User: The target is arsenate reductase/arsenical pump modifier.

Target sequence: MNKKVLILCTGNSCRSIIGEAVLNKYLDGVDAMSSGVKASGKVNPNAKKVLEANGLWRDDYHSKTLDKVIDIEFDLVVTVCDNAMESCPIFPKNTKVIHIGYEDPDGKEYSAFEKTLKLIKFELTPIVRMELGL

Starting minibinder sequence: MSEEERRFEKALEEGKELVKEFVKKLGPNVDVTREDVRREFRRIFEDFVRDNGLEVKDDYKKKIEALAENFAEMYKVYNALRRRGWQ

The two are predicted to dock like this:
Amino acid sequence: MNKKVLILCTGNSCRSIIGEAVLNKYLDGVDAMSSGVKASGKVNPNAKKVLEANGLWRDDYHSKTLDKVIDIEFDLVVTVCDNAMESCPIFPKNTKVIHIGYEDPDGKEYSAFEKTLKLIKFELTPIVRMELGL
Amino acid sequence: MSEEERRFEKALEEGKELVKEFVKKLGPNVDVTREDVRREFRRIFEDFVRDNGLEVKDDYKKKIEALAENFAEMYKVYNALRRRGWQ
Repeated sequence: MNKKVLILCTGNSCRSIIGEAVLNKYLDGVDAMSSGVKASGKVNPNAKKVLEANGLWRDDYHSKTLDKVIDIEFDLVVTVCDNAMESCPIFPKNTKVIHIGYEDPDGKEYSAFEKTLKLIKFELTPIVRMELGL
Repeated sequence: MSEEERRFEKALEEGKELVKEFVKKLGPNVDVTREDVRREFRRIFEDFVRDNGLEVKDDYKKKIEALAENFAEMYKVYNALRRRGWQ
């Protein structure tokens, strides 16, 4: 049975979408989802582009509000921006919440999204693996 | 130095930068000599070897294992200094 992980940021348009895609691709035994504390409703075009270029994009990835995920029993919640950490709700059954912050690539050049993908792949993936005992 | 050796050395240098970032993300209170942390150091290096178009052969694995052990000891000291506020 796969572990369920939520990646949480503010808009659910950049970092958390990238985090969801990376974990789903590279971390066996995990089903990742993402959400935003103030979801924008739109995936950033450069986030989609960098994921497509790396074979990580899925058409069902989208920006979504907390109400879509708040009742799911996650094994781990990861906040990836300070606003999400400060605004993170209480999830059911004492869900573990950790914070692994990344610089916001929104409004920056495509290379910032490539950097974010690289850091998430090489930092977030191993941290989640260790946190889940995988 | 062969082209393969050059690509391997490049992969190791790229991996060293990511291991440093990973250790920083873990924070100063994590014991980086834990087996699970050392395993992740090895995975980082191996991933960069593959990203540079190389198969991770047994002699590469041995070199990577030695490097990961050296980095665990180095970052153990680094983290002890961070906890004490050392510049």

All structures and binding outcomes here are computed predictions, not measurements.

In the first trial, what does p.Lys25Arg do in the binder's first helix?

Advisor: It makes a poorer predicted binder, so the change is dropped. The binder's Lys25 forms a salt bridge with the target's Glu123, hydrogen-bonds to the backbone of Gly101, and lies against Ile100, Tyr102 and Glu123. Arginine keeps both polar links but loses the packing, which suggests that its broad, flat tip fits less well.

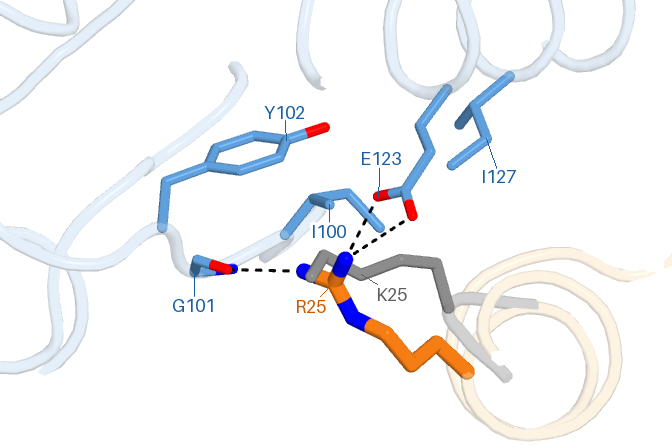
The p.Lys25Arg site, with the old side chain in gray, the new one in orange, and target residues including Ile100, Gly101, Tyr102 and Glu123 in blue. Dashes in these pictures mark polar contacts in a single prediction; the text counts only contacts that most of the models share.

User: What about p.Ile44Phe, in the second helix?

Advisor: The score is about level, and Ile44 stays. Either side chain rests on the target's Phe122. Elsewhere, binder Asp51 gains contact with that ring, while binder Lys25 loses its backbone hydrogen bond and Asp36 leaves target Met130. The larger side chain seems to rearrange contacts without a net benefit.

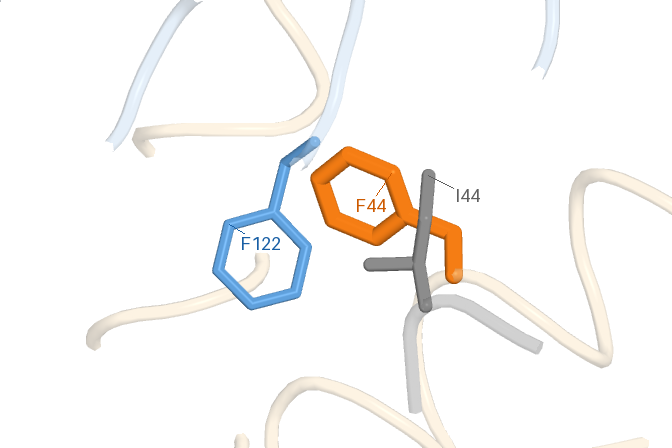
The change p.Ile44Phe beside the target's Phe122.

User: How does p.Phe22Ser fare, in the first helix?

Advisor: It is far inferior by the score and is discarded. The binder's Phe22 covers a nonpolar patch formed by Pro126, Ile127 and Met130 on a target helix. With serine, the binder cannot be placed reliably, probably because a small polar side chain cannot cover that patch.

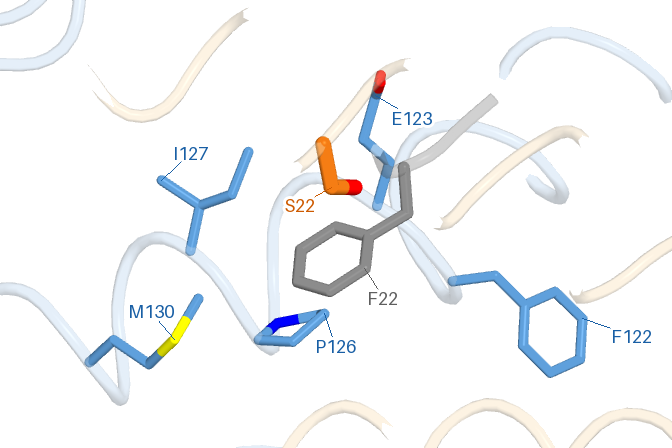
The change p.Phe22Ser, with target residues including Pro126, Ile127 and Met130.

User: And p.Lys25Met?

Advisor: This is a much poorer predicted binder, so lysine remains. Methionine is similarly long and flexible, but lacks the charged amino group that engages the target's Glu123 and Gly101. No dependable complex emerges, suggesting that a nonpolar chain alone is not enough here.

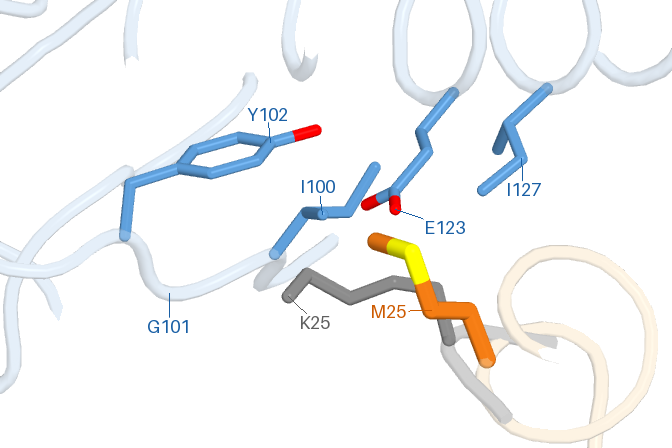
A close-up of p.Lys25Met among the target's Ile100, Gly101, Tyr102, Glu123 and Ile127.

User: What happens with p.Leu18Arg, also in the first helix?

Advisor: By the score it is far inferior, and it is not kept. The binder's Leu18 makes a hydrophobic contact with the target's Phe122, whereas the arginine variant has no clear binding arrangement. A charged group is probably costly to accommodate at this spot.

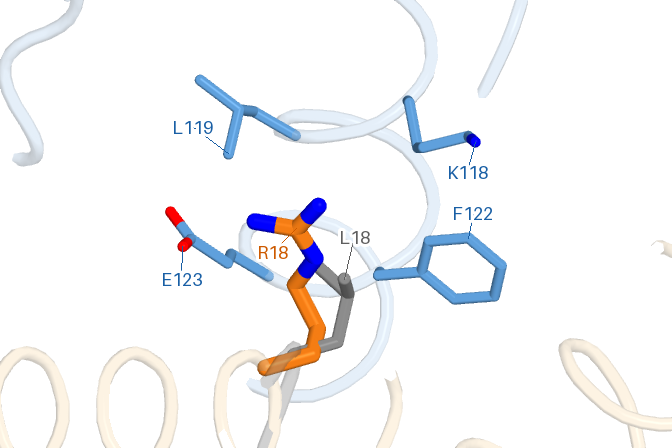
The change p.Leu18Arg near the target's Lys118, Leu119, Phe122 and Glu123.

User: What does p.Glu40His do in the second helix?

Advisor: It gives a much poorer predicted binder and is set aside. The binder's Glu40 lies along the target's Pro126, Arg129 and Met130 and forms a salt bridge with Arg129. Histidine leaves the binder's placement uncertain, plausibly because it cannot present a negative charge to that arginine.

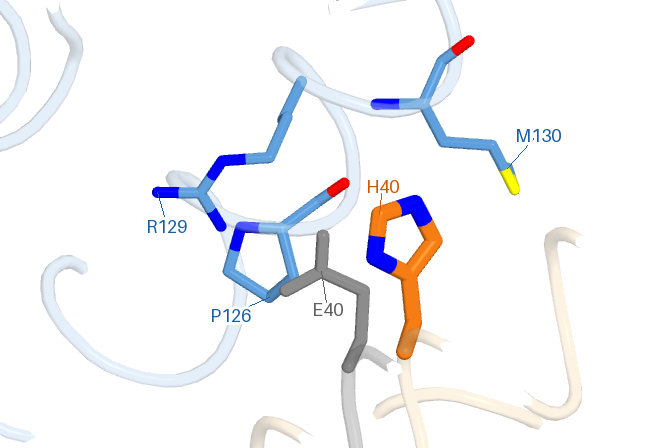
The change p.Glu40His facing the target's Pro126, Arg129 and Met130.

User: How does p.Leu18Phe compare?

Advisor: It roughly ties with the best design so far, so Leu18 is retained. Phenylalanine keeps the contact with the target's Phe122 and also reaches Lys118 and Leu119, though the broader contact brings no clear gain. Given the arginine result, nonpolar character appears to matter more here than size.

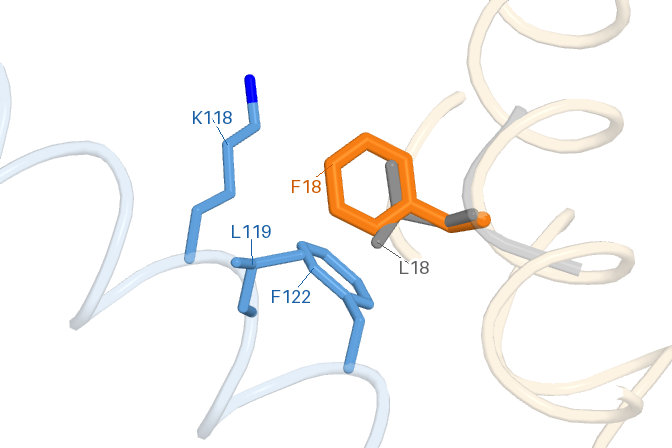
A close-up of p.Leu18Phe with the target's Lys118, Leu119 and Phe122.

User: What about p.Arg39Val, in the second helix?

Advisor: Predicted binding is essentially unchanged, and the change is not carried forward. The binder's Arg39 only grazes the target's Leu134, and valine makes no consistent contact. This position seems to contribute little to the interface.

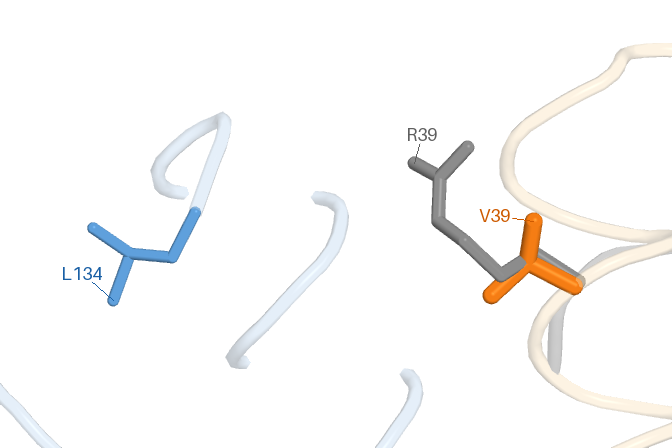
The change p.Arg39Val near the target's Leu134.

User: What comes of p.Phe22Lys?

Advisor: The variant is a far poorer predicted binder, so Phe22 stays. Lysine replaces the ring covering the target's Pro126, Ile127 and Met130 with a slender, charged chain, and no trustworthy complex results. As with serine, the loss of a broad hydrophobic surface is the likely cause.

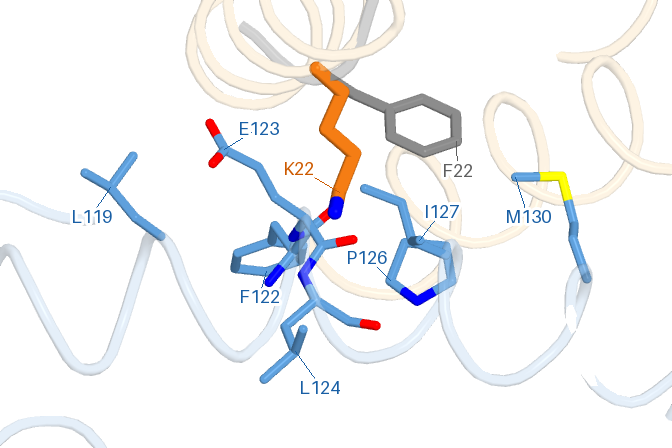
The p.Phe22Lys variant laid onto the earlier design's pose, with target residues including Pro126, Ile127 and Met130.

User: And p.Arg84Leu, in the third helix?

Advisor: This is a better predicted binder and becomes the best design so far. Neither arginine nor leucine has a lasting contact with the target from this position near the binder's end, so the contacts do not explain the gain.

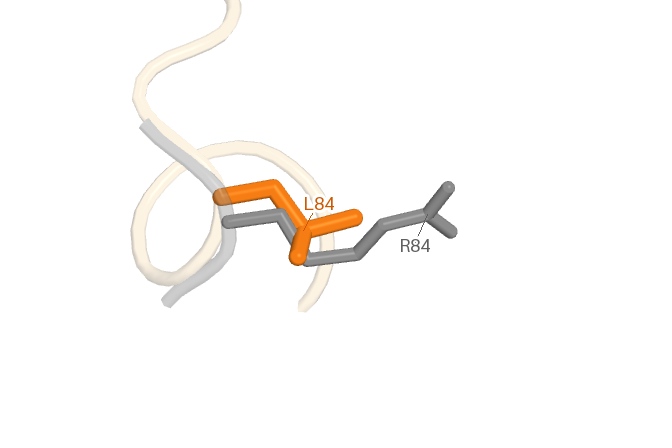
The change p.Arg84Leu, with no target residue close enough to draw.

User: What does p.Lys61Trp do in the same helix?

Advisor: It is inferior by the score to the design carrying p.Arg84Leu, and is dropped. Neither the lysine nor the bulky tryptophan engages the target consistently, so the interface offers no explanation.

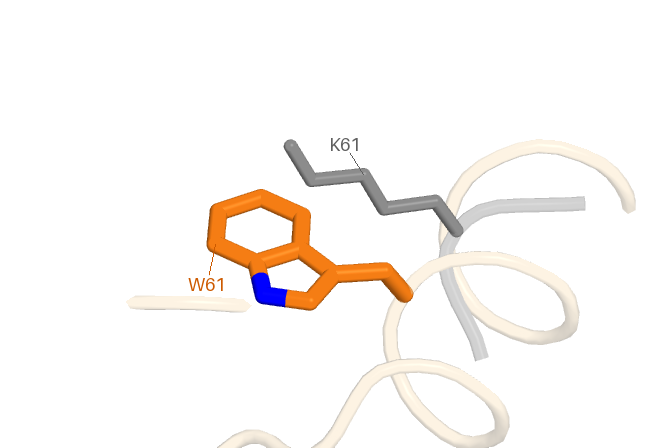
A close-up of p.Lys61Trp, with no target residue in drawing range.

User: How does p.Glu40Asp fare?

Advisor: It yields a much poorer predicted binder, and Glu40 is kept. Aspartate has the same charge but is one carbon shorter, and the complex is no longer modelled with confidence. Glutamate's length may be needed to reach the target's Arg129 while lying against Pro126 and Met130.

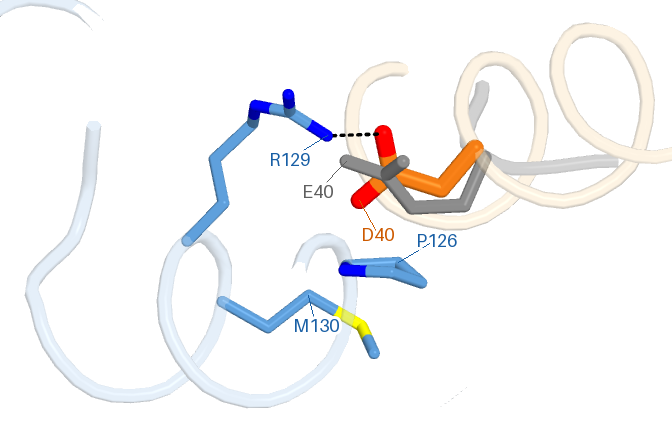
The change p.Glu40Asp beside the target's Pro126, Arg129 and Met130.

User: What happens with p.Lys25Arg now that the binder carries Leu84?

Advisor: It is far inferior by the score, and lysine again stays. Arginine preserves the salt bridge to the target's Glu123, the hydrogen bond to Gly101, and the packing against Ile100, Glu123 and Ile127 that lysine has in this design, but it loses Tyr102.

Elsewhere, binder Glu14 gains a salt bridge with target Lys118, and binder Asp51 meets target Phe122, while the binder's Asp36 and Ile44 lose the target's Met130 and Phe122, respectively. Both arginine trials give up the Tyr102 contact, hinting that shape matters alongside charge.

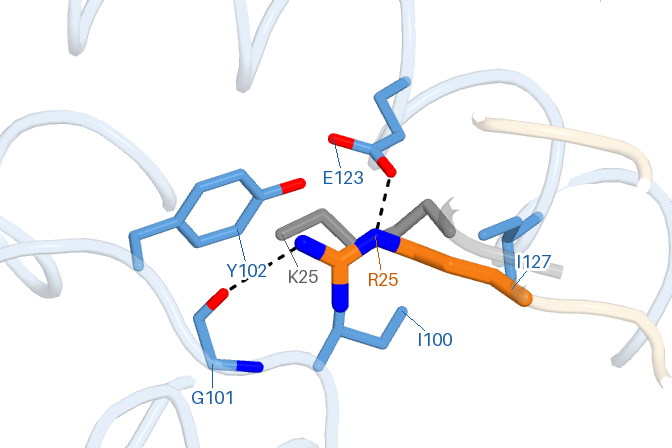
The change p.Lys25Arg among the target's Ile100, Gly101, Tyr102, Glu123 and Ile127.

User: What about p.Glu40Tyr?

Advisor: The result is a far poorer predicted binder, which is discarded. Tyrosine is long but cannot replace the salt bridge to the target's Arg129, and where the binder sits becomes unclear. Together with histidine and aspartate, it points to a need for both negative charge and reach.

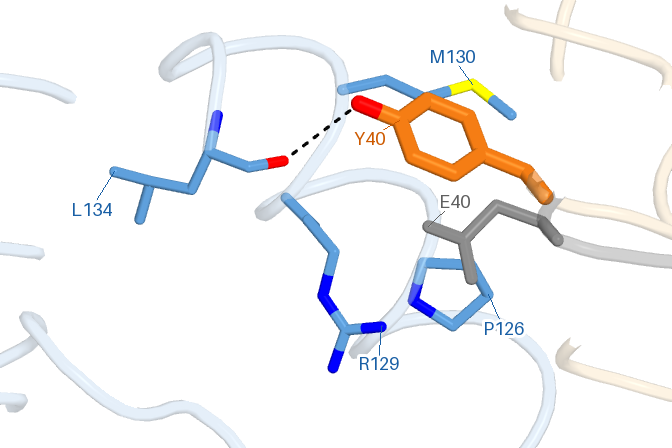
A close-up of p.Glu40Tyr with the target's Pro126, Arg129, Met130 and Leu134.

User: What does p.Glu21Ser do in the first helix?

Advisor: It is far superior by the score and joins p.Arg84Leu in the best design so far. The binder's Glu21 holds a negative charge close to the target's Glu123, which is also negative. Serine is neutral and hydrogen-bonds to that glutamate. The gain probably comes from trading repulsion for attraction, though this trial cannot separate the two effects.

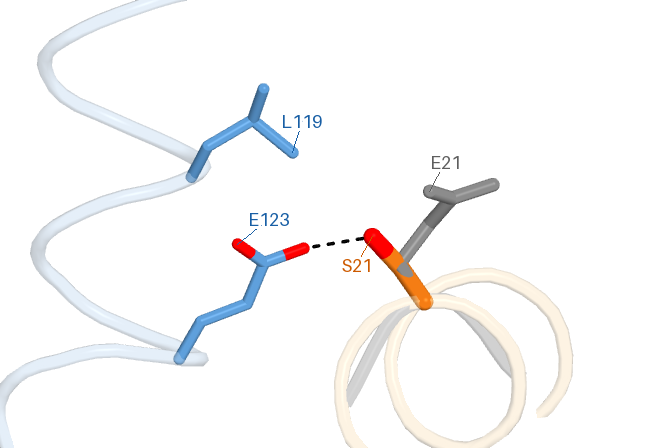
The change p.Glu21Ser near the target's Leu119 and Glu123.

User: And p.Asp36Ala, in the second helix?

Advisor: That makes a much poorer predicted binder, so Asp36 remains. Like aspartate, alanine touches the target's Met130, and binder Val32 now does too. However, binder Phe22 loses Met130, binder Ser21 loses its hydrogen bond to target Glu123, and binder Lys25 parts from target Ile100. The cost may therefore lie in how the first helix sits on the target.

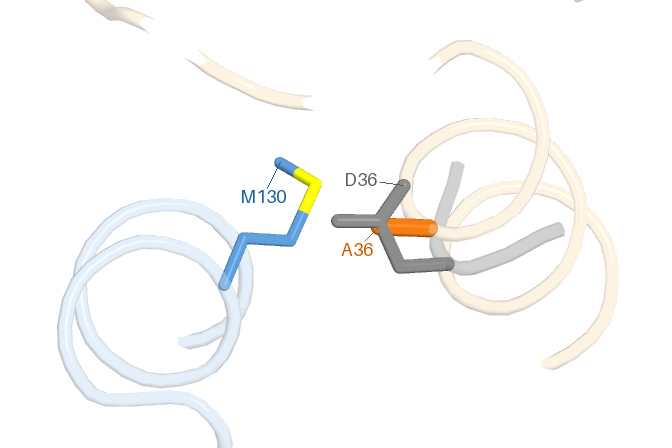
The change p.Asp36Ala beside the target's Met130.

User: How does p.Phe71Gln fare, in the third helix?

Advisor: It gives a better predicted binder and is carried forward. Neither residue contacts the target steadily, but a salt bridge appears between the binder's Asp51 and the target's Lys121. An indirect shift in the binder's helices could be responsible, although the contacts do not establish that.

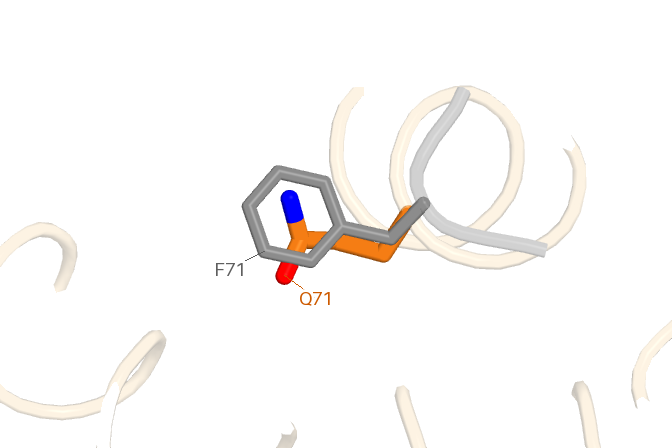
The change p.Phe71Gln, with no target residue near enough to show.

User: What does p.Phe22Lys do in this design?

Advisor: By the score it is far inferior, and it is not kept. Here the binder's Phe22 lies against the target's Glu123 as well as Pro126, Ile127 and Met130. Lysine again leaves no reliable binding arrangement, so the changes made elsewhere apparently cannot make up for losing the ring.

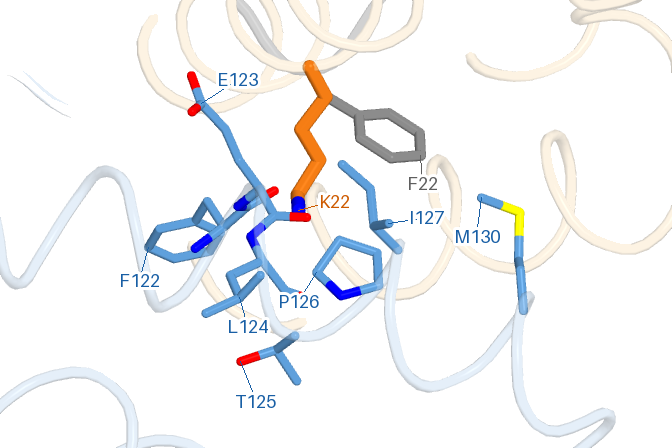
The p.Phe22Lys variant overlaid on the earlier design's pose, with target residues including Glu123, Pro126, Ile127 and Met130.

User: Which design is best overall?

Advisor: It is p.Glu21Ser + p.Phe71Gln + p.Arg84Leu, a far better predicted binder than the start, with a confidently modelled interface.

Final sequence: MSEEERRFEKALEEGKELVKSFVKKLGPNVDVTREDVRREFRRIFEDFVRDNGLEVKDDYKKKIEALAENQAEMYKVYNALRRLGWQ

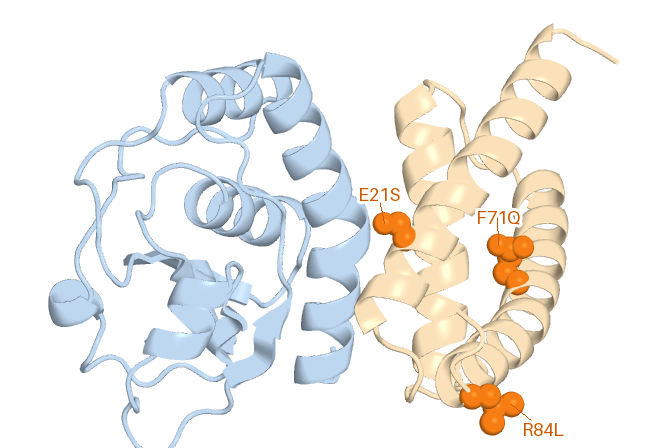
The whole final complex, with the target in pale blue, the binder in pale orange, and the side chains that differ from the start as orange spheres.

User: What does this target want from a binder?

Advisor: The predictions favor hydrophobic cover for the target helix bearing Phe122, Pro126, Ile127 and Met130. The binder's Leu18, Ile44 and Phe48 gather around target Phe122, while its Phe22, Leu26 and Val37 cover the rest of that patch. Binder position 22 does best with its aromatic ring, rather than serine or lysine. Positions 18 and 44 tolerate phenylalanine without gaining from it.

Around this patch, the predictions favor closely fitted polar partners. Binder position 25 prefers lysine, which reaches the target's Glu123 and the Gly101 backbone. Binder position 40 prefers glutamate, paired with target Arg129, and binder position 21 prefers small, neutral serine as a hydrogen-bond partner for target Glu123. The binder's Asp36 is favored over alanine, as are Gln71 and Leu84 over the starting residues, perhaps through indirect effects.

The predictions argue against a negative charge at binder position 21, a positive charge at 18 or 22, and even the seemingly conservative swaps to arginine at 25 or aspartate at 40.